# Designing a minibinder for leucine-responsive regulatory protein

The target is leucine-responsive regulatory protein from Alphaproteobacteria.

Target sequence: MSRRPSGLDQIDRKILNRLQRDCRITNADLAAEVGTSAPSCMRRTRRLRAEGYIEREVALVNPEKVGSTLISISEVKLNNHERQARDNAIRHIRSIPEVTFCLNVTGDRDLMFVAMLSDMDEFAEKITEPLAVIPEIASINSYFAIKTIKFEPFLHFDETR

Starting binder: SNLSPEERLARAERDLAALQEEAPRLSAREVVRRAGRILAAARNGSFKFTRVEMVTFRAGGWIIDIRYSTDSARIVSFTFRDPDAPQ

The predicted pose of the binder on its target:
Amino acid sequence: MSRRPSGLDQIDRKILNRLQRDCRITNADLAAEVGTSAPSCMRRTRRLRAEGYIEREVALVNPEKVGSTLISISEVKLNNHERQARDNAIRHIRSIPEVTFCLNVTGDRDLMFVAMLSDMDEFAEKITEPLAVIPEIASINSYFAIKTIKFEPFLHFDETR
Amino acid sequence: SNLSPEERLARAERDLAALQEEAPRLSAREVVRRAGRILAAARNGSFKFTRVEMVTFRAGGWIIDIRYSTDSARIVSFTFRDPDAPQ
Repeated sequence: MSRRPSGLDQIDRKILNRLQRDCRITNADLAAEVGTSAPSCMRRTRRLRAEGYIEREVALVNPEKVGSTLISISEVKLNNHERQARDNAIRHIRSIPEVTFCLNVTGDRDLMFVAMLSDMDEFAEKITEPLAVIPEIASINSYFAIKTIKFEPFLHFDETR
Repeated sequence: SNLSPEERLARAERDLAALQEEAPRLSAREVVRRAGRILAAARNGSFKFTRVEMVTFRAGGWIIDIRYSTDSARIVSFTFRDPDAPQ
């Protein structure tokens, strides 16, 4: 007989689903929506924040409205598979503010990252120049998004369990 | 200028060839910046990507491959690679 390993019950899961889409909802409205009392909803929400289930709360900016319309997706191959070489490349890429997402990946590439930029001038300045000084990089292949179809960086919790 | 889209692309391709000749004296950043501006000046309203060409530059110790659509003059992909690394 297996035990449930998470500290999340059904109400907690509903709270997490809702707050990920709109954390400005009032406690009263959230309580009504998830089916609990206002005091219980407040205690649960405070606990979820205090225990780190909610890591941080941020605003998502609409990139098209602010002219950030060039999205690049890049694959990085390193010429050295030692840990220190990978860590050095990661350190440089992590420091680039325009890089919004970076993963160490499986397969025949080493890293994958996404950058959000206004145009190719910015790509040259903010991506090409900082990466050109990284001796551990063998190659970078970059592709450019035509259109964003979906961007929902949310974890979905099953509310029926 | 009153150039047609085809004439703007032909001008852009001549400018890219000239940039190829200059590139060994430029940084990788400058080559990418200039190539991007050359292609931007030739862009039209199309997002069509059925015909693709590649131009290659050597700059700052790197090989830079830029693939672009001749339908729209939009950049398709960019490769930045160390010429001394294994393929």

All structures and binding outcomes described here are computed, not measured.

## The binder's second helix and third strand

Q: How do the binder substitutions Val32Phe and Ser77Trp affect affinity for the target?

A: Predicted affinity falls sharply. In the starting binder, Val32 on helix 2 rests against target Phe123, Ala124 and Thr128, while Ser77 on strand 3 meets target Tyr143. The variant cannot be placed reliably on the target. Added bulk may disrupt the fit, but neither substitution can be blamed alone. The start remains the incumbent, the best design so far.

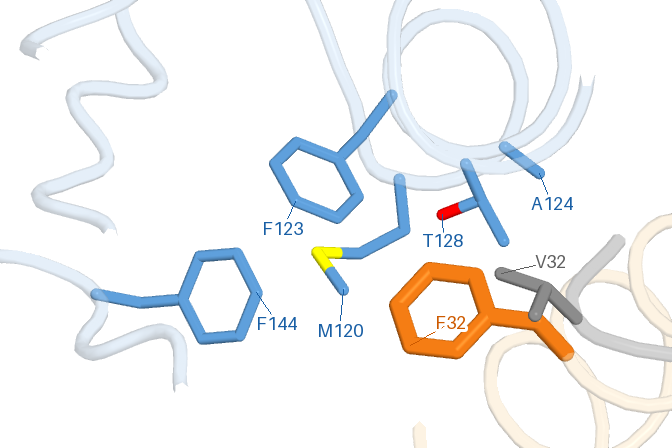
Val32Phe near target Phe123, Ala124 and Thr128, with the old side chain gray, the new one orange and target residues blue. In every panel, a dashed line is a polar contact in that particular model; the text goes by what most predictions agree on, which may be fewer bonds.

Q: Are Ile75Leu and Arg81Pro likely to strengthen binding?

A: No, they are predicted to weaken it greatly. The incumbent's loop residue Ile75 touches target Met120 and Phe144, and Arg81 on strand 3 touches target Ser139. No dependable complex emerges for this design. Proline lacks a backbone NH and might distort the strand, though its effect is not isolated.

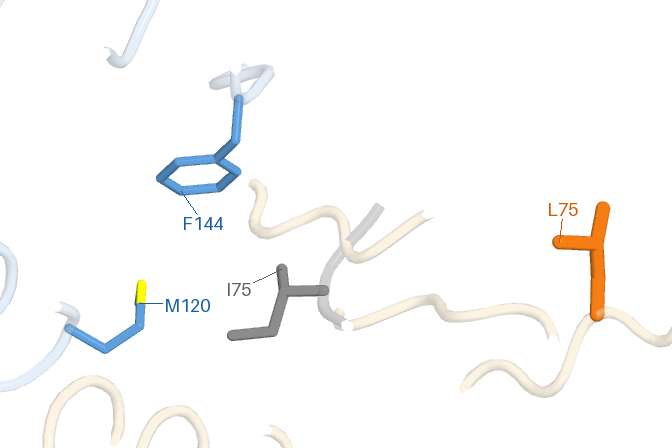
Ile75Leu near target Met120 and Phe144, with the variant overlaid on the earlier design's pose.

Q: How do Ala28Val and Phe78Ile look for binding?

A: Promising: modelled binding improves, and this design becomes the incumbent. On helix 2, Ala28 only grazes target Thr128, whereas valine settles against it and reaches target Ala132. On strand 3, Ile78 keeps phenylalanine's contacts with target Phe123 and Phe144 and its backbone hydrogen bond to target Ser142, but loses the packing against that serine. Binder Val32 loses target Thr128. Branched nonpolar side chains plausibly suit this largely hydrophobic surface, although either substitution could supply the gain.

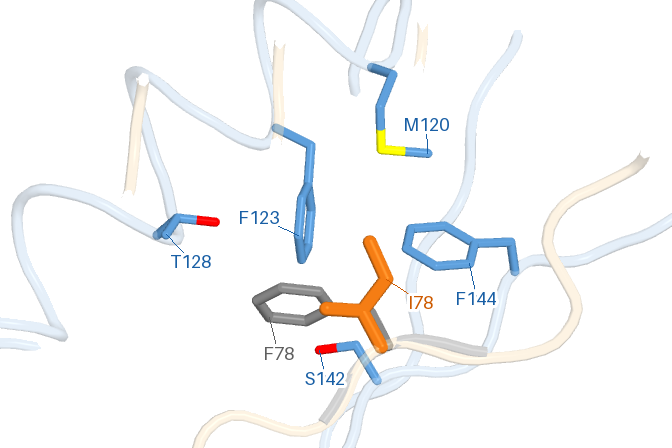
Phe78Ile among target Phe123, Ser142 and Phe144.

Q: Do Val32Tyr and Ile78Leu improve or worsen binding?

A: Neither; the prediction looks neutral, so the incumbent stays. Tyr32 keeps target Phe123 but trades target Met120 and Ala124 for Thr128. Leu78 exchanges target Phe123 for Met120, preserving its other contacts. The shifts may offset each other, and a large ring at position 32 appears tolerable in this combination.

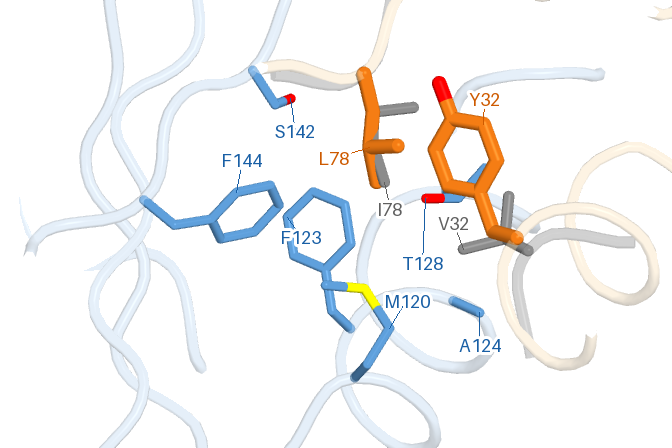
Ile78Leu and Val32Tyr with target Met120, Phe123, Thr128 and Phe144.

## The sheet and its neighboring loops

Q: After Trp62Phe and Asp82Asn, does the binder attach better than before?

A: No, it is expected to attach less well. Trp62 on strand 2 lies against target Ala132 and Ile137 and hydrogen-bonds to the Ala132 backbone. Phenylalanine has no side-chain donor and retains only the Ala132 packing. In the loop, Asn82 preserves aspartate's packing and backbone bond with target Ala138. The lost contacts point toward position 62 without proving it responsible.

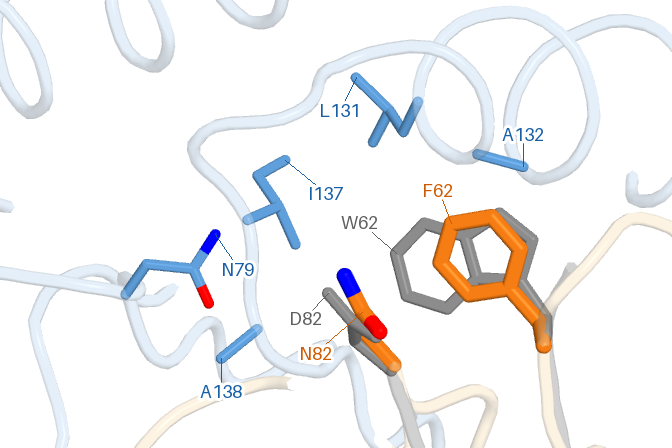
Trp62Phe and Asp82Asn beside target Ala132, Ile137 and Ala138.

Q: What do Ile78Val and Phe80Tyr do to binding?

A: They weaken predicted binding. Both strand positions keep their partners: target Phe123, Ser142 and Phe144 for position 78, and target Thr128 and Ile140 for position 80. The contacts therefore do not explain the decline. Valine may fill less space, or tyrosine's hydroxyl may be costly to bury.

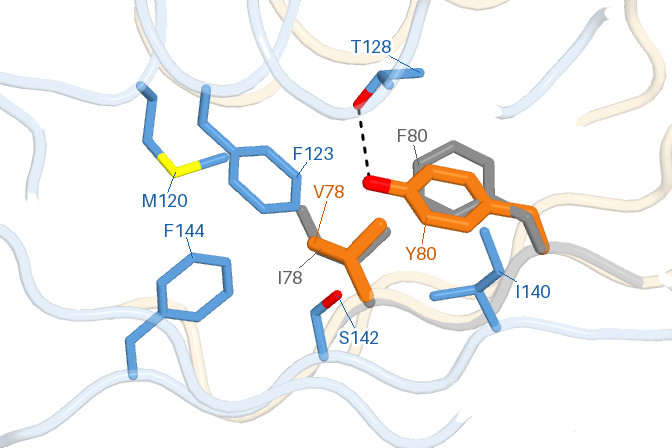
Phe80Tyr and Ile78Val with target Phe123, Thr128, Ile140 and Phe144.

Q: What effect do Trp62Ile and Thr79Val have on affinity?

A: None is discernible in the prediction, and neither is kept. Ile62 still touches target Ala132 but loses the hydrogen bond and swaps target Ile137 for Val133. Val79 on strand 3 touches target Asn141 without threonine's hydrogen bond. Binder Val28 and Ile78 lose target Ala132 and Phe123, respectively. Neither hydrogen bond seems indispensable, perhaps because new nonpolar packing compensates.

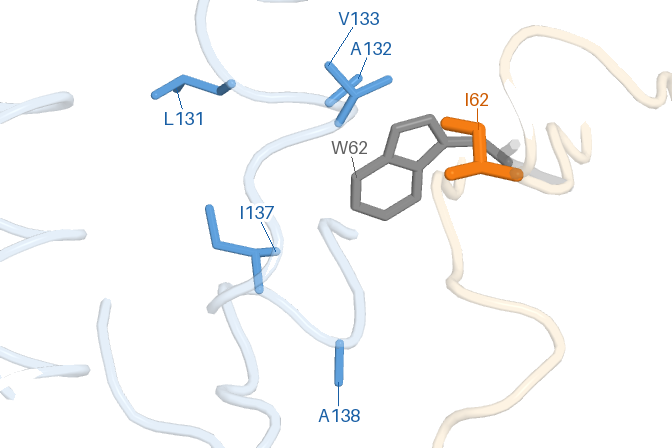
Trp62Ile near target Ala132, Val133 and Ile137.

Q: Are Phe47Asp and Val76Ala likely to strengthen binding?

A: Yes, stronger binding is predicted, and both join the incumbent. Loop position 47 contacts target Ile146 as either phenylalanine or aspartate. Position 76 on strand 3 only skims target Ser142, Tyr143 and Phe144, before and after. Both substitutions reduce hydrophobic bulk, but the contacts offer no explanation for the gain.

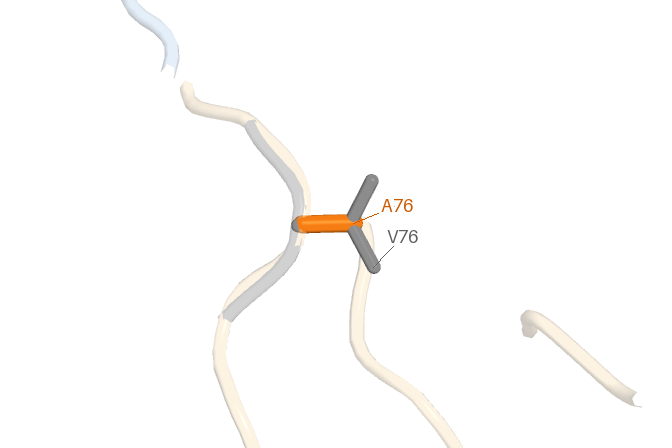
Val76Ala, with no target residue close enough to be drawn.

## The paired strands and the facing helices

Q: How do Gly36Tyr and Phe80His look for binding?

A: Poor; computed binding deteriorates. Tyr36 on helix 2 leans on target Met120, which glycine scarcely reaches. His80 adds contact with target Phe123 and a hydrogen bond to target Thr128, and binder Arg29 gains a salt bridge to target Glu125. However, binder Val28, Val32 and Ile75 lose target Ala132, Phe123 and Met120, respectively. The new polar interactions may not repay that lost hydrophobic packing.

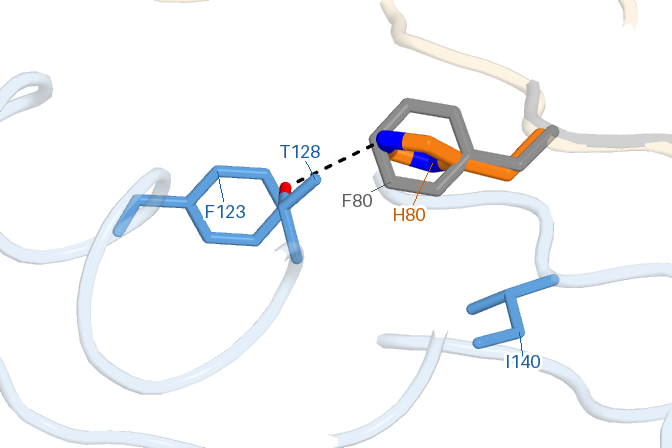
Phe80His beside target Phe123, Thr128 and Ile140.

Q: Does Ser77Gln improve or worsen binding?

A: Neither; it looks neutral in the model and is not kept. The longer glutamine retains target Tyr143 and reaches target Asn141 with a hydrogen bond, while binder Phe80 gains packing against target Phe123 and Ile140. The new bond may merely replace one with water.

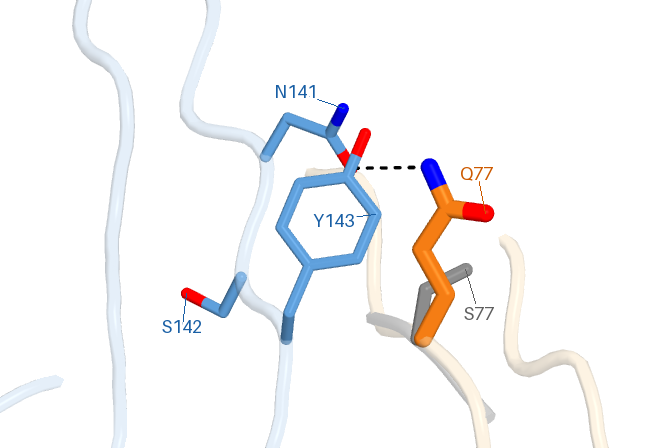
Ser77Gln alongside target Asn141, Ser142 and Tyr143.

Q: After Arg33Ile and Arg81Tyr, does the binder attach better?

A: No, predicted attachment is about as before, so the incumbent stands. Ile33 on helix 2 keeps target Asp121 and adds target Ala124. Tyr81 makes fuller contact with target Ser139 than arginine does. Elsewhere, gains and losses may cancel: for example, binder Phe80 picks up target Leu131 and Ala132, while binder Val28 loses that alanine.

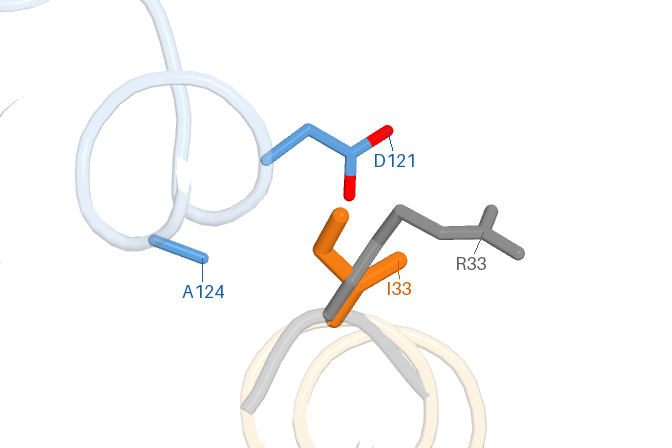
Arg33Ile facing target Asp121 and Ala124.

Q: What does Ile78Glu do to binding?

A: It weakens predicted binding severely. Glutamate keeps both the backbone bond to target Ser142 and the contact with target Phe144, so the partners alone do not account for the drop. The likely cost is stripping water from a charged group in hydrophobic surroundings.

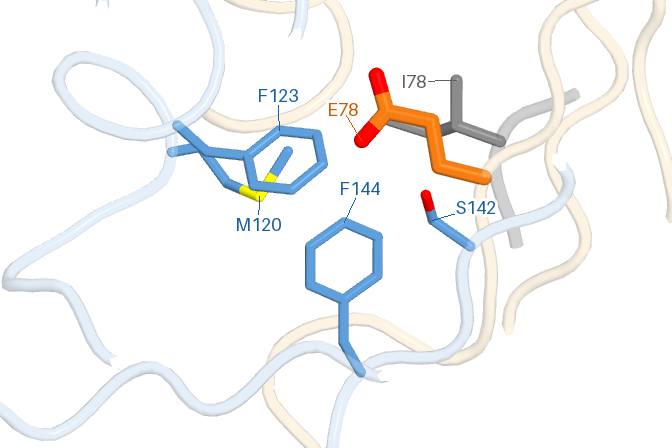
Ile78Glu among target Met120, Phe123, Ser142 and Phe144.

Q: How do Arg29Ala and Ser77Asp affect affinity?

A: Computed affinity shows no clear change, and neither is carried forward. Ala29 on helix 2 still touches target Ala124 and Glu129, but gives up target Glu125 and arginine's salt bridge to Glu129. Asp77, like serine, meets target Tyr143. Binder Phe80 gains packing against target Leu131, Ala132 and Ile140. The salt bridge may contribute little, or this packing may offset its loss.

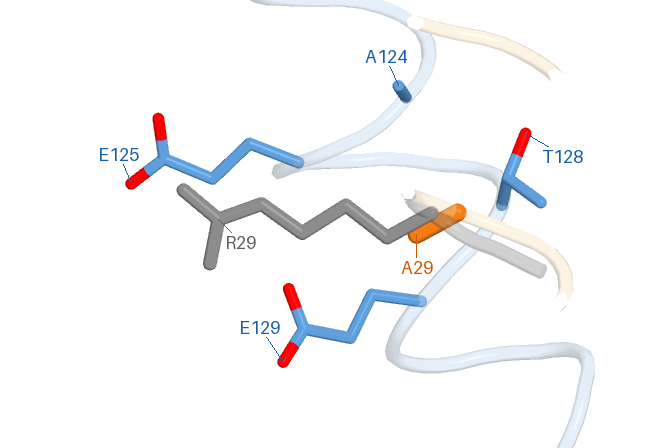
Arg29Ala opposite target Ala124, Glu125 and Glu129.

Q: Are Arg29Ile and Val32Ile likely to strengthen binding?

A: No, they are predicted to weaken it. Ile29 loses the same contacts as alanine, and binder Phe80 makes the same gains. Here, though, Ile32 trades target Phe123 for Thr128, and binder Val28 loses target Ala132. Since the previous design tolerates losing the salt bridge, a poorer fit between the helices is the more plausible cause.

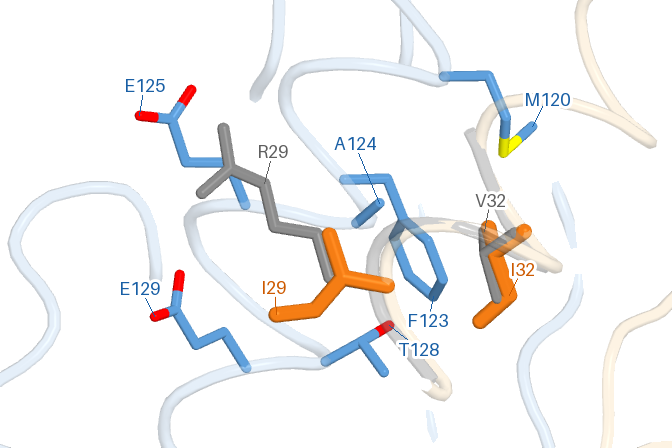
Arg29Ile and Val32Ile facing target Phe123, Ala124, Thr128 and Glu129.

Q: How does Phe80Met look for binding?

A: Promising: predicted binding improves, and the substitution is kept. The incumbent's Phe80 rests on target Thr128. Methionine instead lies against target Ala132 and Ile140, preserving the backbone bond to Ile140. Binder Arg81 gains target Ser139, while binder Val28 and Thr79 lose some packing. A flexible, nonpolar chain may fit here better than the rigid rings of phenylalanine, tyrosine or histidine.

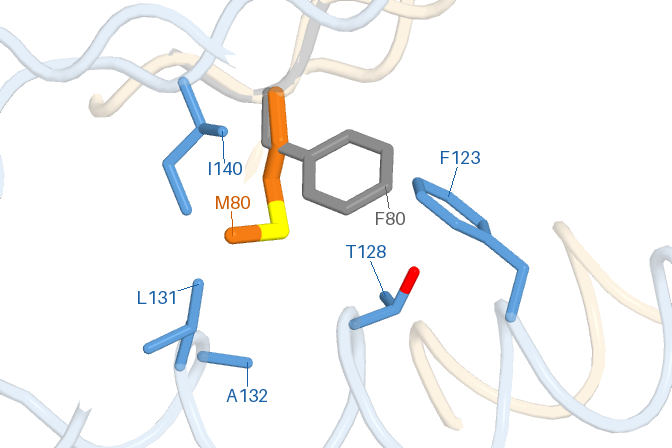
Phe80Met among target Thr128, Ala132 and Ile140.

## The whole interface

The best design carries Ala28Val, Phe47Asp, Val76Ala, Phe78Ile and Phe80Met. It is predicted to bind far better than the start, with a confidently modelled interface.

Final binder: SNLSPEERLARAERDLAALQEEAPRLSVREVVRRAGRILAAARNGSDKFTRVEMVTFRAGGWIIDIRYSTDSARIASITMRDPDAPQ

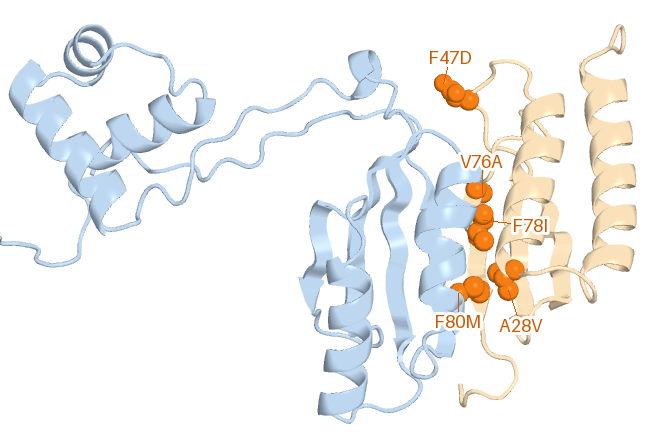
The final complex, with the target pale blue, the binder pale orange and side chains that differ from the start as orange spheres.

The predictions favor a binder that pairs with the target's strand, through backbone bonds from positions 78, 80 and 82 to target Ser142, Ile140 and Ala138. Nonpolar side chains support this pairing, with isoleucine at 78 and methionine at 80. Around them, the favored binder has valines at 28 and 32 against the target's helix, Ile75 against target Met120 and Phe144, and Trp62 against target Ala132. Asp47 and Ala76 are favored as a pair, for unclear reasons.

Binder positions 29, 33, 77 and 79 appear more permissive, and extra contacts alone do not ensure a predicted gain. The clearest thing to avoid is a negative charge at 78. Paired substitutions also suggest caution with polar rings at 80, proline at 81, and phenylalanine at 32 together with tryptophan at 77.